Side-chain substitutions in a nanobody against a DUF4177 protein

The target was the DUF4177 domain-containing protein of Couchioplanes caeruleus.

Target sequence: MTAPRPPRWFSAEDIVHGRVSLAGYPFRYIWINATPSSGFRVTVASGSTVAAMVDMVFTAAEMLEAEGWQVVNFEQDGKVAYLRRPA

Starting nanobody, numbered sequentially along the chain: EVQLVESGGGLVQAGGSLRLSCAASGSISSIDIVGWYRQAPGKQRVVVASILSPDLLLYSNSVKGRFTISRDNAKNTVYLQMNSLKPEDTAVYYCWLIRSLSEQYWGQGTQVTVSS

The two are predicted to dock like this:
């Protein structure tokens, strides 16, 4: 019996709420998006859901950058980020 | 280092209100994410509300419209105003701060009990 291959995708919502650990994570490329977790709603001062999704992705990306990850690309107008950890 | 101390918990009748406070000792940056978790008996700790930025507040569906999170930077304090309380809101409420994936801080928790 082998351990399952870990995912490459992580929710920005999970990252900003401290539910993601990358300790011992084996890969050097991941991607994140603003997929809402079940049971959450976002309230923003402007009322823009798109702006909240982008802010959440940027916040999660900055938290990952503090851990040595680097954003290599954004897609979908900032709602998706691709990150690489240098060797 | 940051130490977080909650206050304002207690026993309240259903439909009542409570205001939780979280005083931080030590430096809190404007970019730190702050919020409240709760843990009901026999359940895992779950996020209730958080502030990612002054313009971005997140609430669980179970508390939206009833709870309001706020932050007073001058007092280095985070608040949770809880209105229209229900018995299912009974839990230990924890103040929480995350600065990075490896740097999180928790308060010791304050009990909120809502009687029917």

All structures and effects on binding described here came from computation, not from measurement.

The first step combined S50R and S53N in CDR2, and computed binding went down sharply. Ser50 had hydrogen-bonded to target His17, while Ser53 had only grazed target Asp55. The variant had no reliable modelled pose. Arginine may have been too bulky beside the histidine, but the substitutions were not tested separately. The starting design remained the reference, the best design so far.

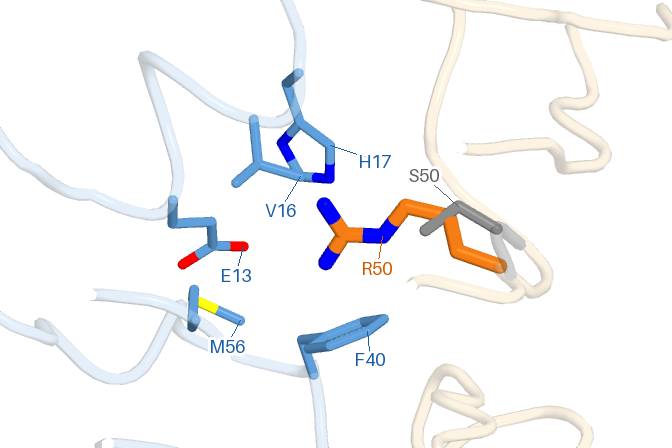
S50R near target Val16, His17 and Met56, with the old side chain gray, the new one orange and target residues blue. Each close-up shows one of several predicted models, with close polar atoms joined by dashes; the description keeps to bonds found in a majority of the models.

I33L, in CDR1, was predicted to be severely damaging and was dropped. Ile33 had rested against target Val16, and with leucine the complex could not be modelled confidently. The contacts did not explain so large a response to a shifted methyl branch.

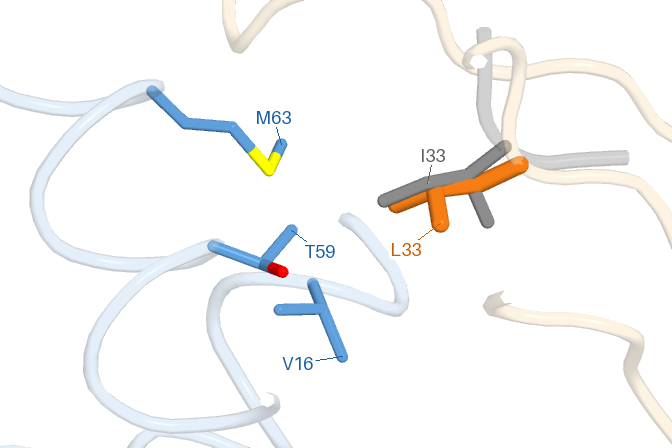
I33L with target Val16, Thr59 and Met63.

With L57Y in CDR2, computed binding went down. Both residues made a main-chain hydrogen bond to target Thr43, so the ring added no evident contact. Elsewhere, binder Ile98 traded target Met63 for His17, suggesting an indirect effect. Leu57 was kept.

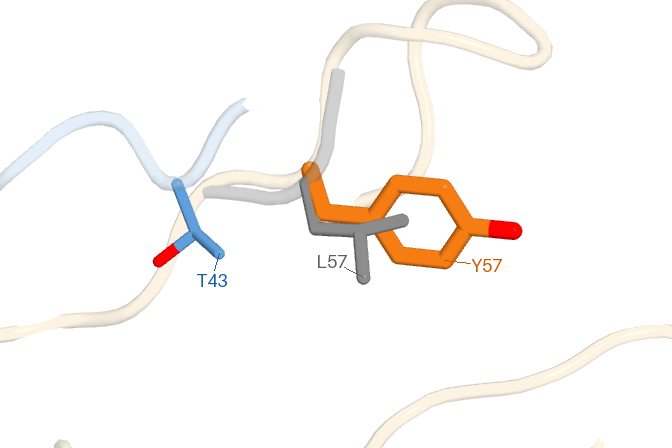
L57Y beside target Thr43.

The next step, S53R, was predicted to be advantageous. Where serine had hardly reached target Asp55, arginine formed a salt bridge with target Glu62. A long, positive side chain plausibly suited this acidic stretch of helix. The variant became the reference.

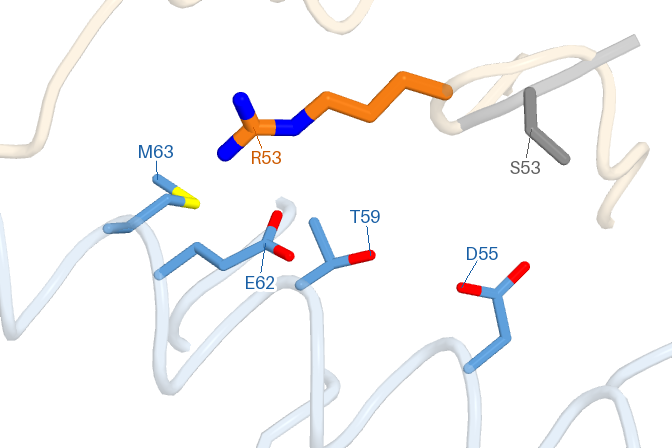
S53R with target Asp55, Thr59, Glu62 and Met63.

Computed binding fell steeply with Q104R in CDR3. Gln104 had lain against target Gly18 and hydrogen-bonded to its backbone. Arginine preserved both interactions and also bonded to the backbone of target Val20, but binder Leu58 and Ser60 lost touch with target Phe40. The local gain may have come at the cost of fit elsewhere, and Gln104 stayed.

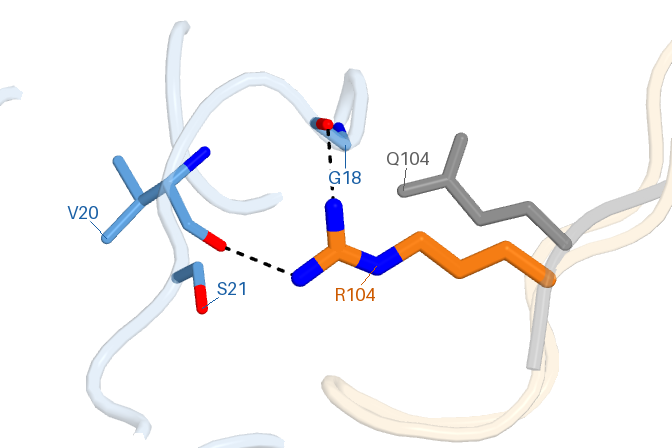
Q104R with target Gly18, Val20 and Ser21.

Together, the CDR3 substitutions L101M and Q104N were predicted to be damaging. Methionine kept leucine's contacts with target Met63, Leu64 and Glu67 and added Val20. Asparagine, one carbon shorter than glutamine, lost the hold on target Gly18. That loss was a plausible cause, although this step could not separate the effects. Neither was retained.

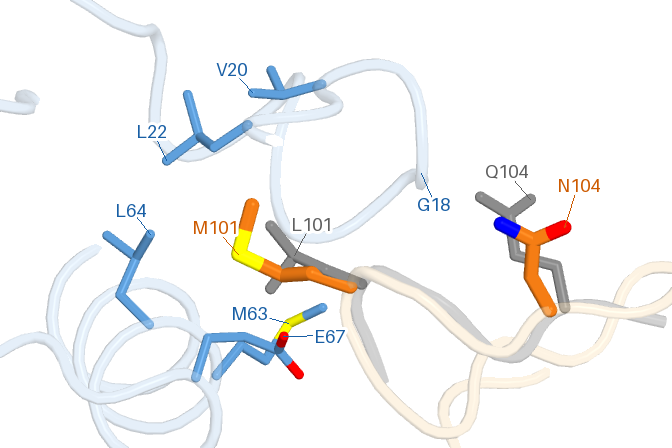
L101M and Q104N with target Gly18, Val20, Met63, Leu64 and Glu67.

S100K, also in CDR3, lowered computed binding and was discarded. Ser100 had brushed target Met63 and Glu67, whereas lysine found no stable partner, and binder Arg53 switched from target Glu62 to Asp55. An acidic residue in the neighborhood did not guarantee a new salt bridge.

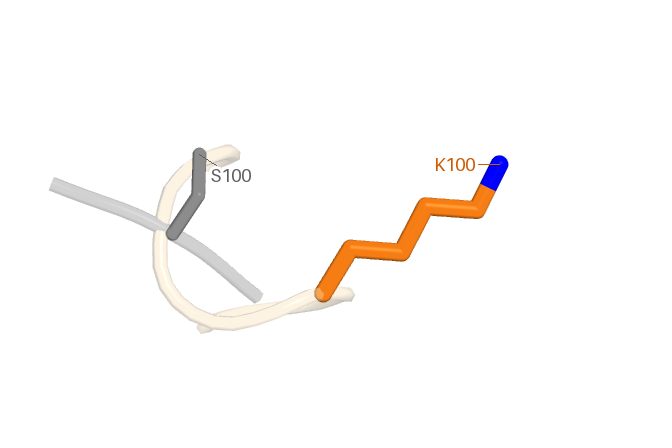
S100K, with the old binder laid onto the new pose and no target residue close enough to draw.

Pairing L101R with S102N was predicted to be highly damaging, and the reference stood. Leu101 had lain against target Met63, Leu64 and Glu67, while Ser102 only skimmed Glu67. No dependable pose emerged. A charge may have been unwelcome on this partly hydrophobic patch, but the asparagine could also have contributed.

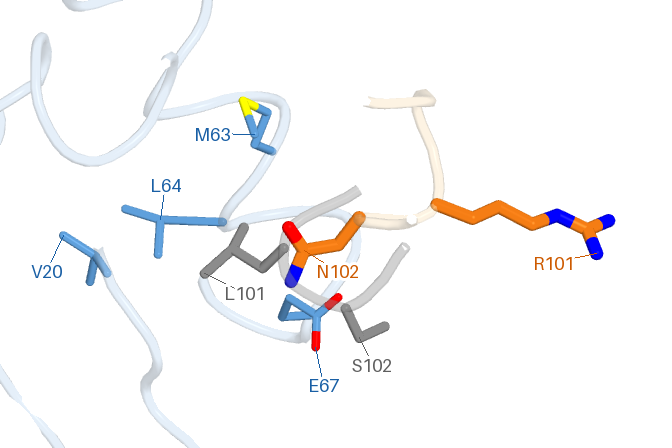
L101R and S102N, laid onto the earlier design's pose, with target Val20, Met63, Leu64 and Glu67.

When I31K in CDR1 was combined with I98L in CDR3, computed binding went up. Position 31 made no lasting target contact before or after. Ile98 had touched target Met63, and leucine extended this to Val16 and Gly18, while binder Arg53 exchanged target Glu62 for Asp55. Fuller nonpolar packing was a reasonable explanation, though neither substitution was isolated. Both entered the reference.

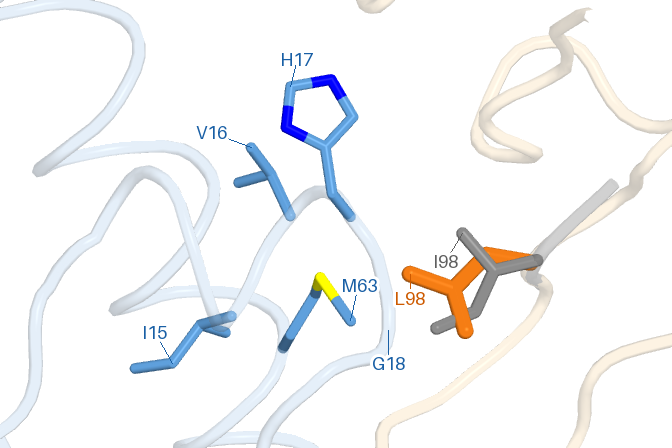
I98L with target Val16, Gly18 and Met63.

L58D in CDR2 sent computed binding far down and was rejected. Leu58 had nestled among target Val42, Val44 and Met56. Aspartate gave up that packing and, despite a hydrogen bond to target His17, sat near the negative charge of target Glu13. Its neighbors Leu57 and Tyr59 also lost main-chain bonds to the target. Lost hydrophobic contact and charge repulsion probably acted together.

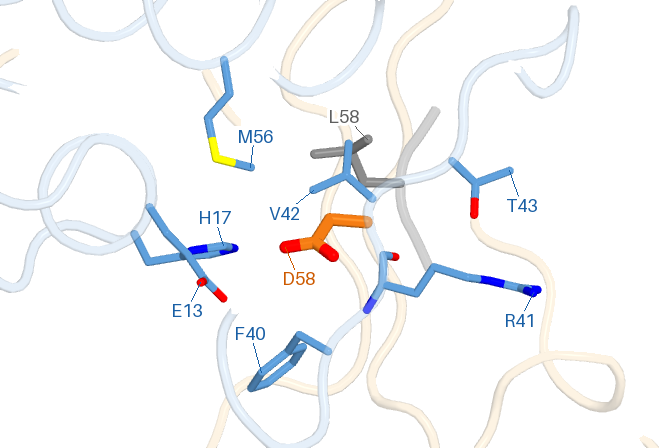
L58D with target Glu13, His17, Val42 and Met56.

P54Y, in the same loop, was predicted to be advantageous and was carried into the reference. Neither proline nor tyrosine consistently touched the target, and binder Arg53 lost its salt bridge to target Asp55. The contacts therefore did not explain the gain, although removing proline might have relaxed the loop.

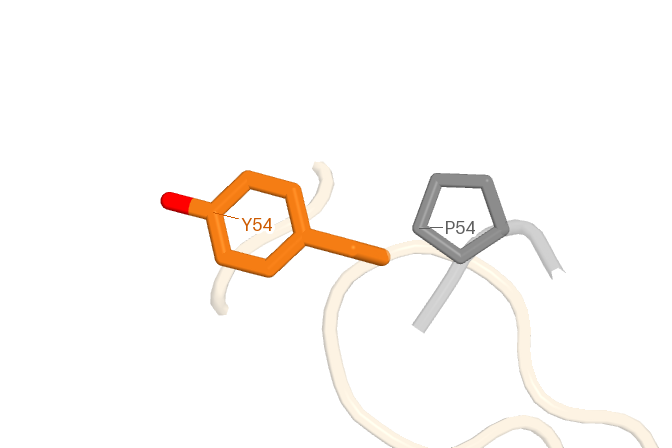
P54Y, with no target residue close enough to draw.

The CDR2 substitution L52M was predicted to be tolerated, with little change in binding. Methionine maintained leucine's contact with target Val16 and also reached His17. Either nonpolar side chain seemed adequate, and the reference kept Leu52.

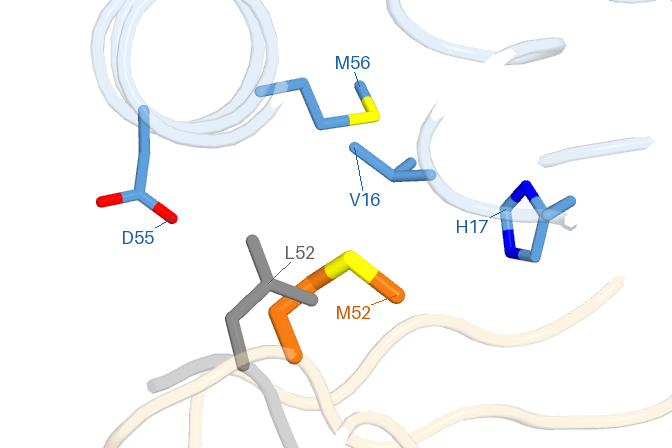
L52M with target Val16, His17, Asp55 and Met56.

Computed binding stayed about level with S102Y in CDR3. Serine had scarcely met target Glu67, whereas tyrosine lay against target Ser21, Leu22 and Glu67 and hydrogen-bonded to the backbone of Leu22 and Ala23. Binder Leu101 lost its own contact with Leu22, perhaps offsetting the gain. The substitution was not adopted.

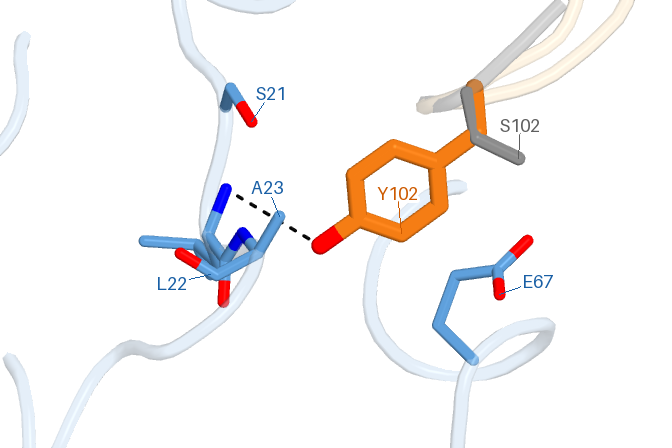
S102Y with target Ser21, Leu22, Ala23 and Glu67.

S50R was then paired with W96M in CDR3, and computed binding dropped heavily. Both original residues had engaged target His17, Ser50 by a hydrogen bond and Trp96 by packing. The variant gave no credible pose and was set aside. Both arginine-containing variants at position 50 had now fared this way, consistent with crowding, but each carried a second substitution.

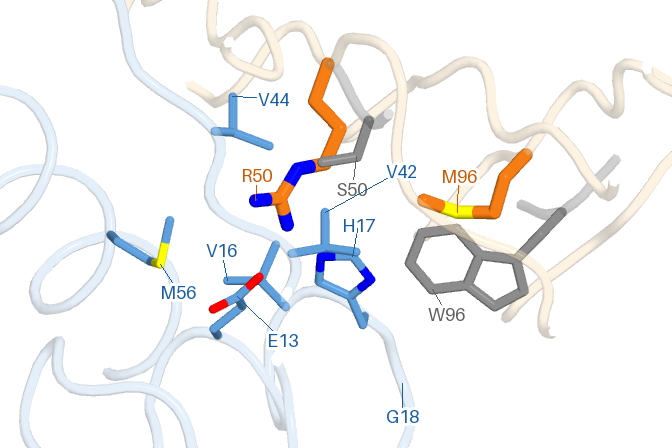
S50R and W96M with target Glu13, Val16, His17 and Gly18.

On its own, W96P was predicted to be very damaging. Proline lost tryptophan's contact with target His17, and binder Leu98 came away from target Val16, Gly18 and Met63. Removing the broad ring, and perhaps distorting the base of CDR3, appeared to undo the surrounding packing. Trp96 remained.

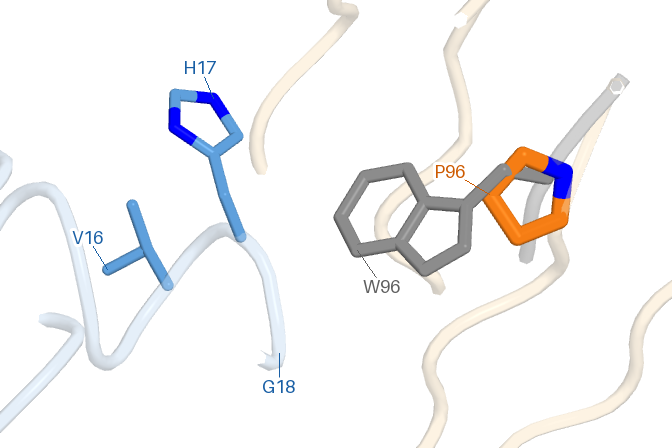
W96P with target Val16, His17 and Gly18.

I33L, repeated on the current reference, was predicted to be tolerated, with no clear gain, and was not kept. Leucine retained isoleucine's contact with target Val16 and added Thr59. The contrast with the earlier result suggested that its effect depended on the rest of the binder.

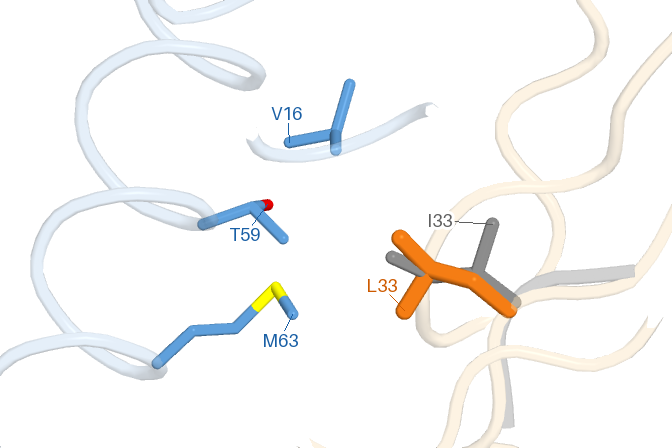
I33L in the later background, with target Val16, Thr59 and Met63.

L101M alone left computed binding essentially unchanged. Leucine now touched target Leu22 and Glu67, and methionine added Val20, Met63 and Leu64 without evident benefit, so Leu101 stayed. This result pointed to Q104N as the likelier cause of the earlier pair's decline, though the background had changed.

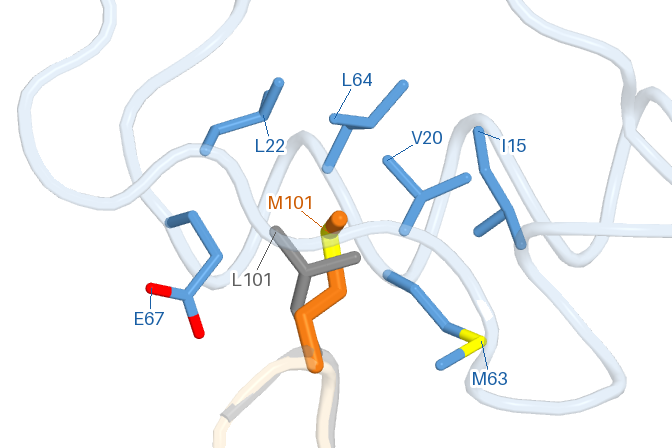
L101M with target Val20, Leu22, Met63, Leu64 and Glu67.

The best design carried I31K, S53R, P54Y and I98L. Its interface was modelled with confidence, and its predicted binding was far better than at the start.

Final sequence: EVQLVESGGGLVQAGGSLRLSCAASGSISSKDIVGWYRQAPGKQRVVVASILRYDLLLYSNSVKGRFTISRDNAKNTVYLQMNSLKPEDTAVYYCWLLRSLSEQYWGQGTQVTVSS

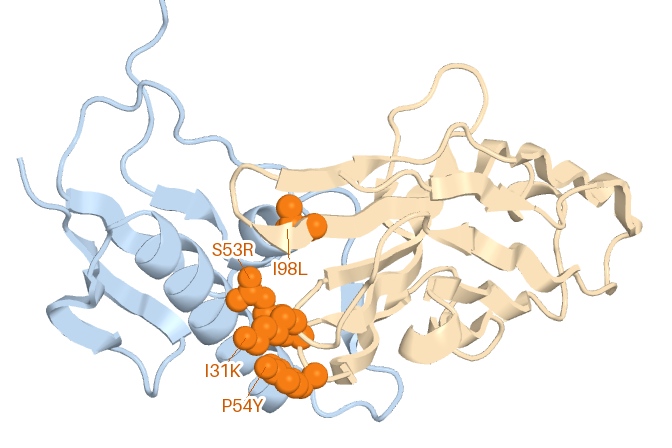
The final complex, with the target pale blue, the binder pale orange and side chains that differ from the start as orange spheres.

The predictions favored a binder that surrounded target Val16, His17 and Gly18. His17 was met by small, polar Ser50, the broad ring of Trp96, and framework Tyr37 and Val47. Val16 took aliphatic side chains at binder positions 33, 52 and 98, and Gly18 paired best with Gln104 among the residues tried. Hydrophobic Leu58 covered target Val42, Val44 and Met56, while binder Tyr59 and Asn61 made main-chain bonds to target Thr43 and Arg41. Leucine or methionine served at position 101. Arg53 and Tyr54 were also favored, although neither held a steady target contact in the final model.

The predictions argued against a negative charge at binder position 58, proline at 96, arginine at 104, lysine at 100 and tyrosine at 57. Arginine at 50 or 101 and asparagine at 104 were suspect, but were seen only in pairs. Additional contacts alone did not reliably raise computed binding, so preserving the existing fit appeared to matter more than enlarging it.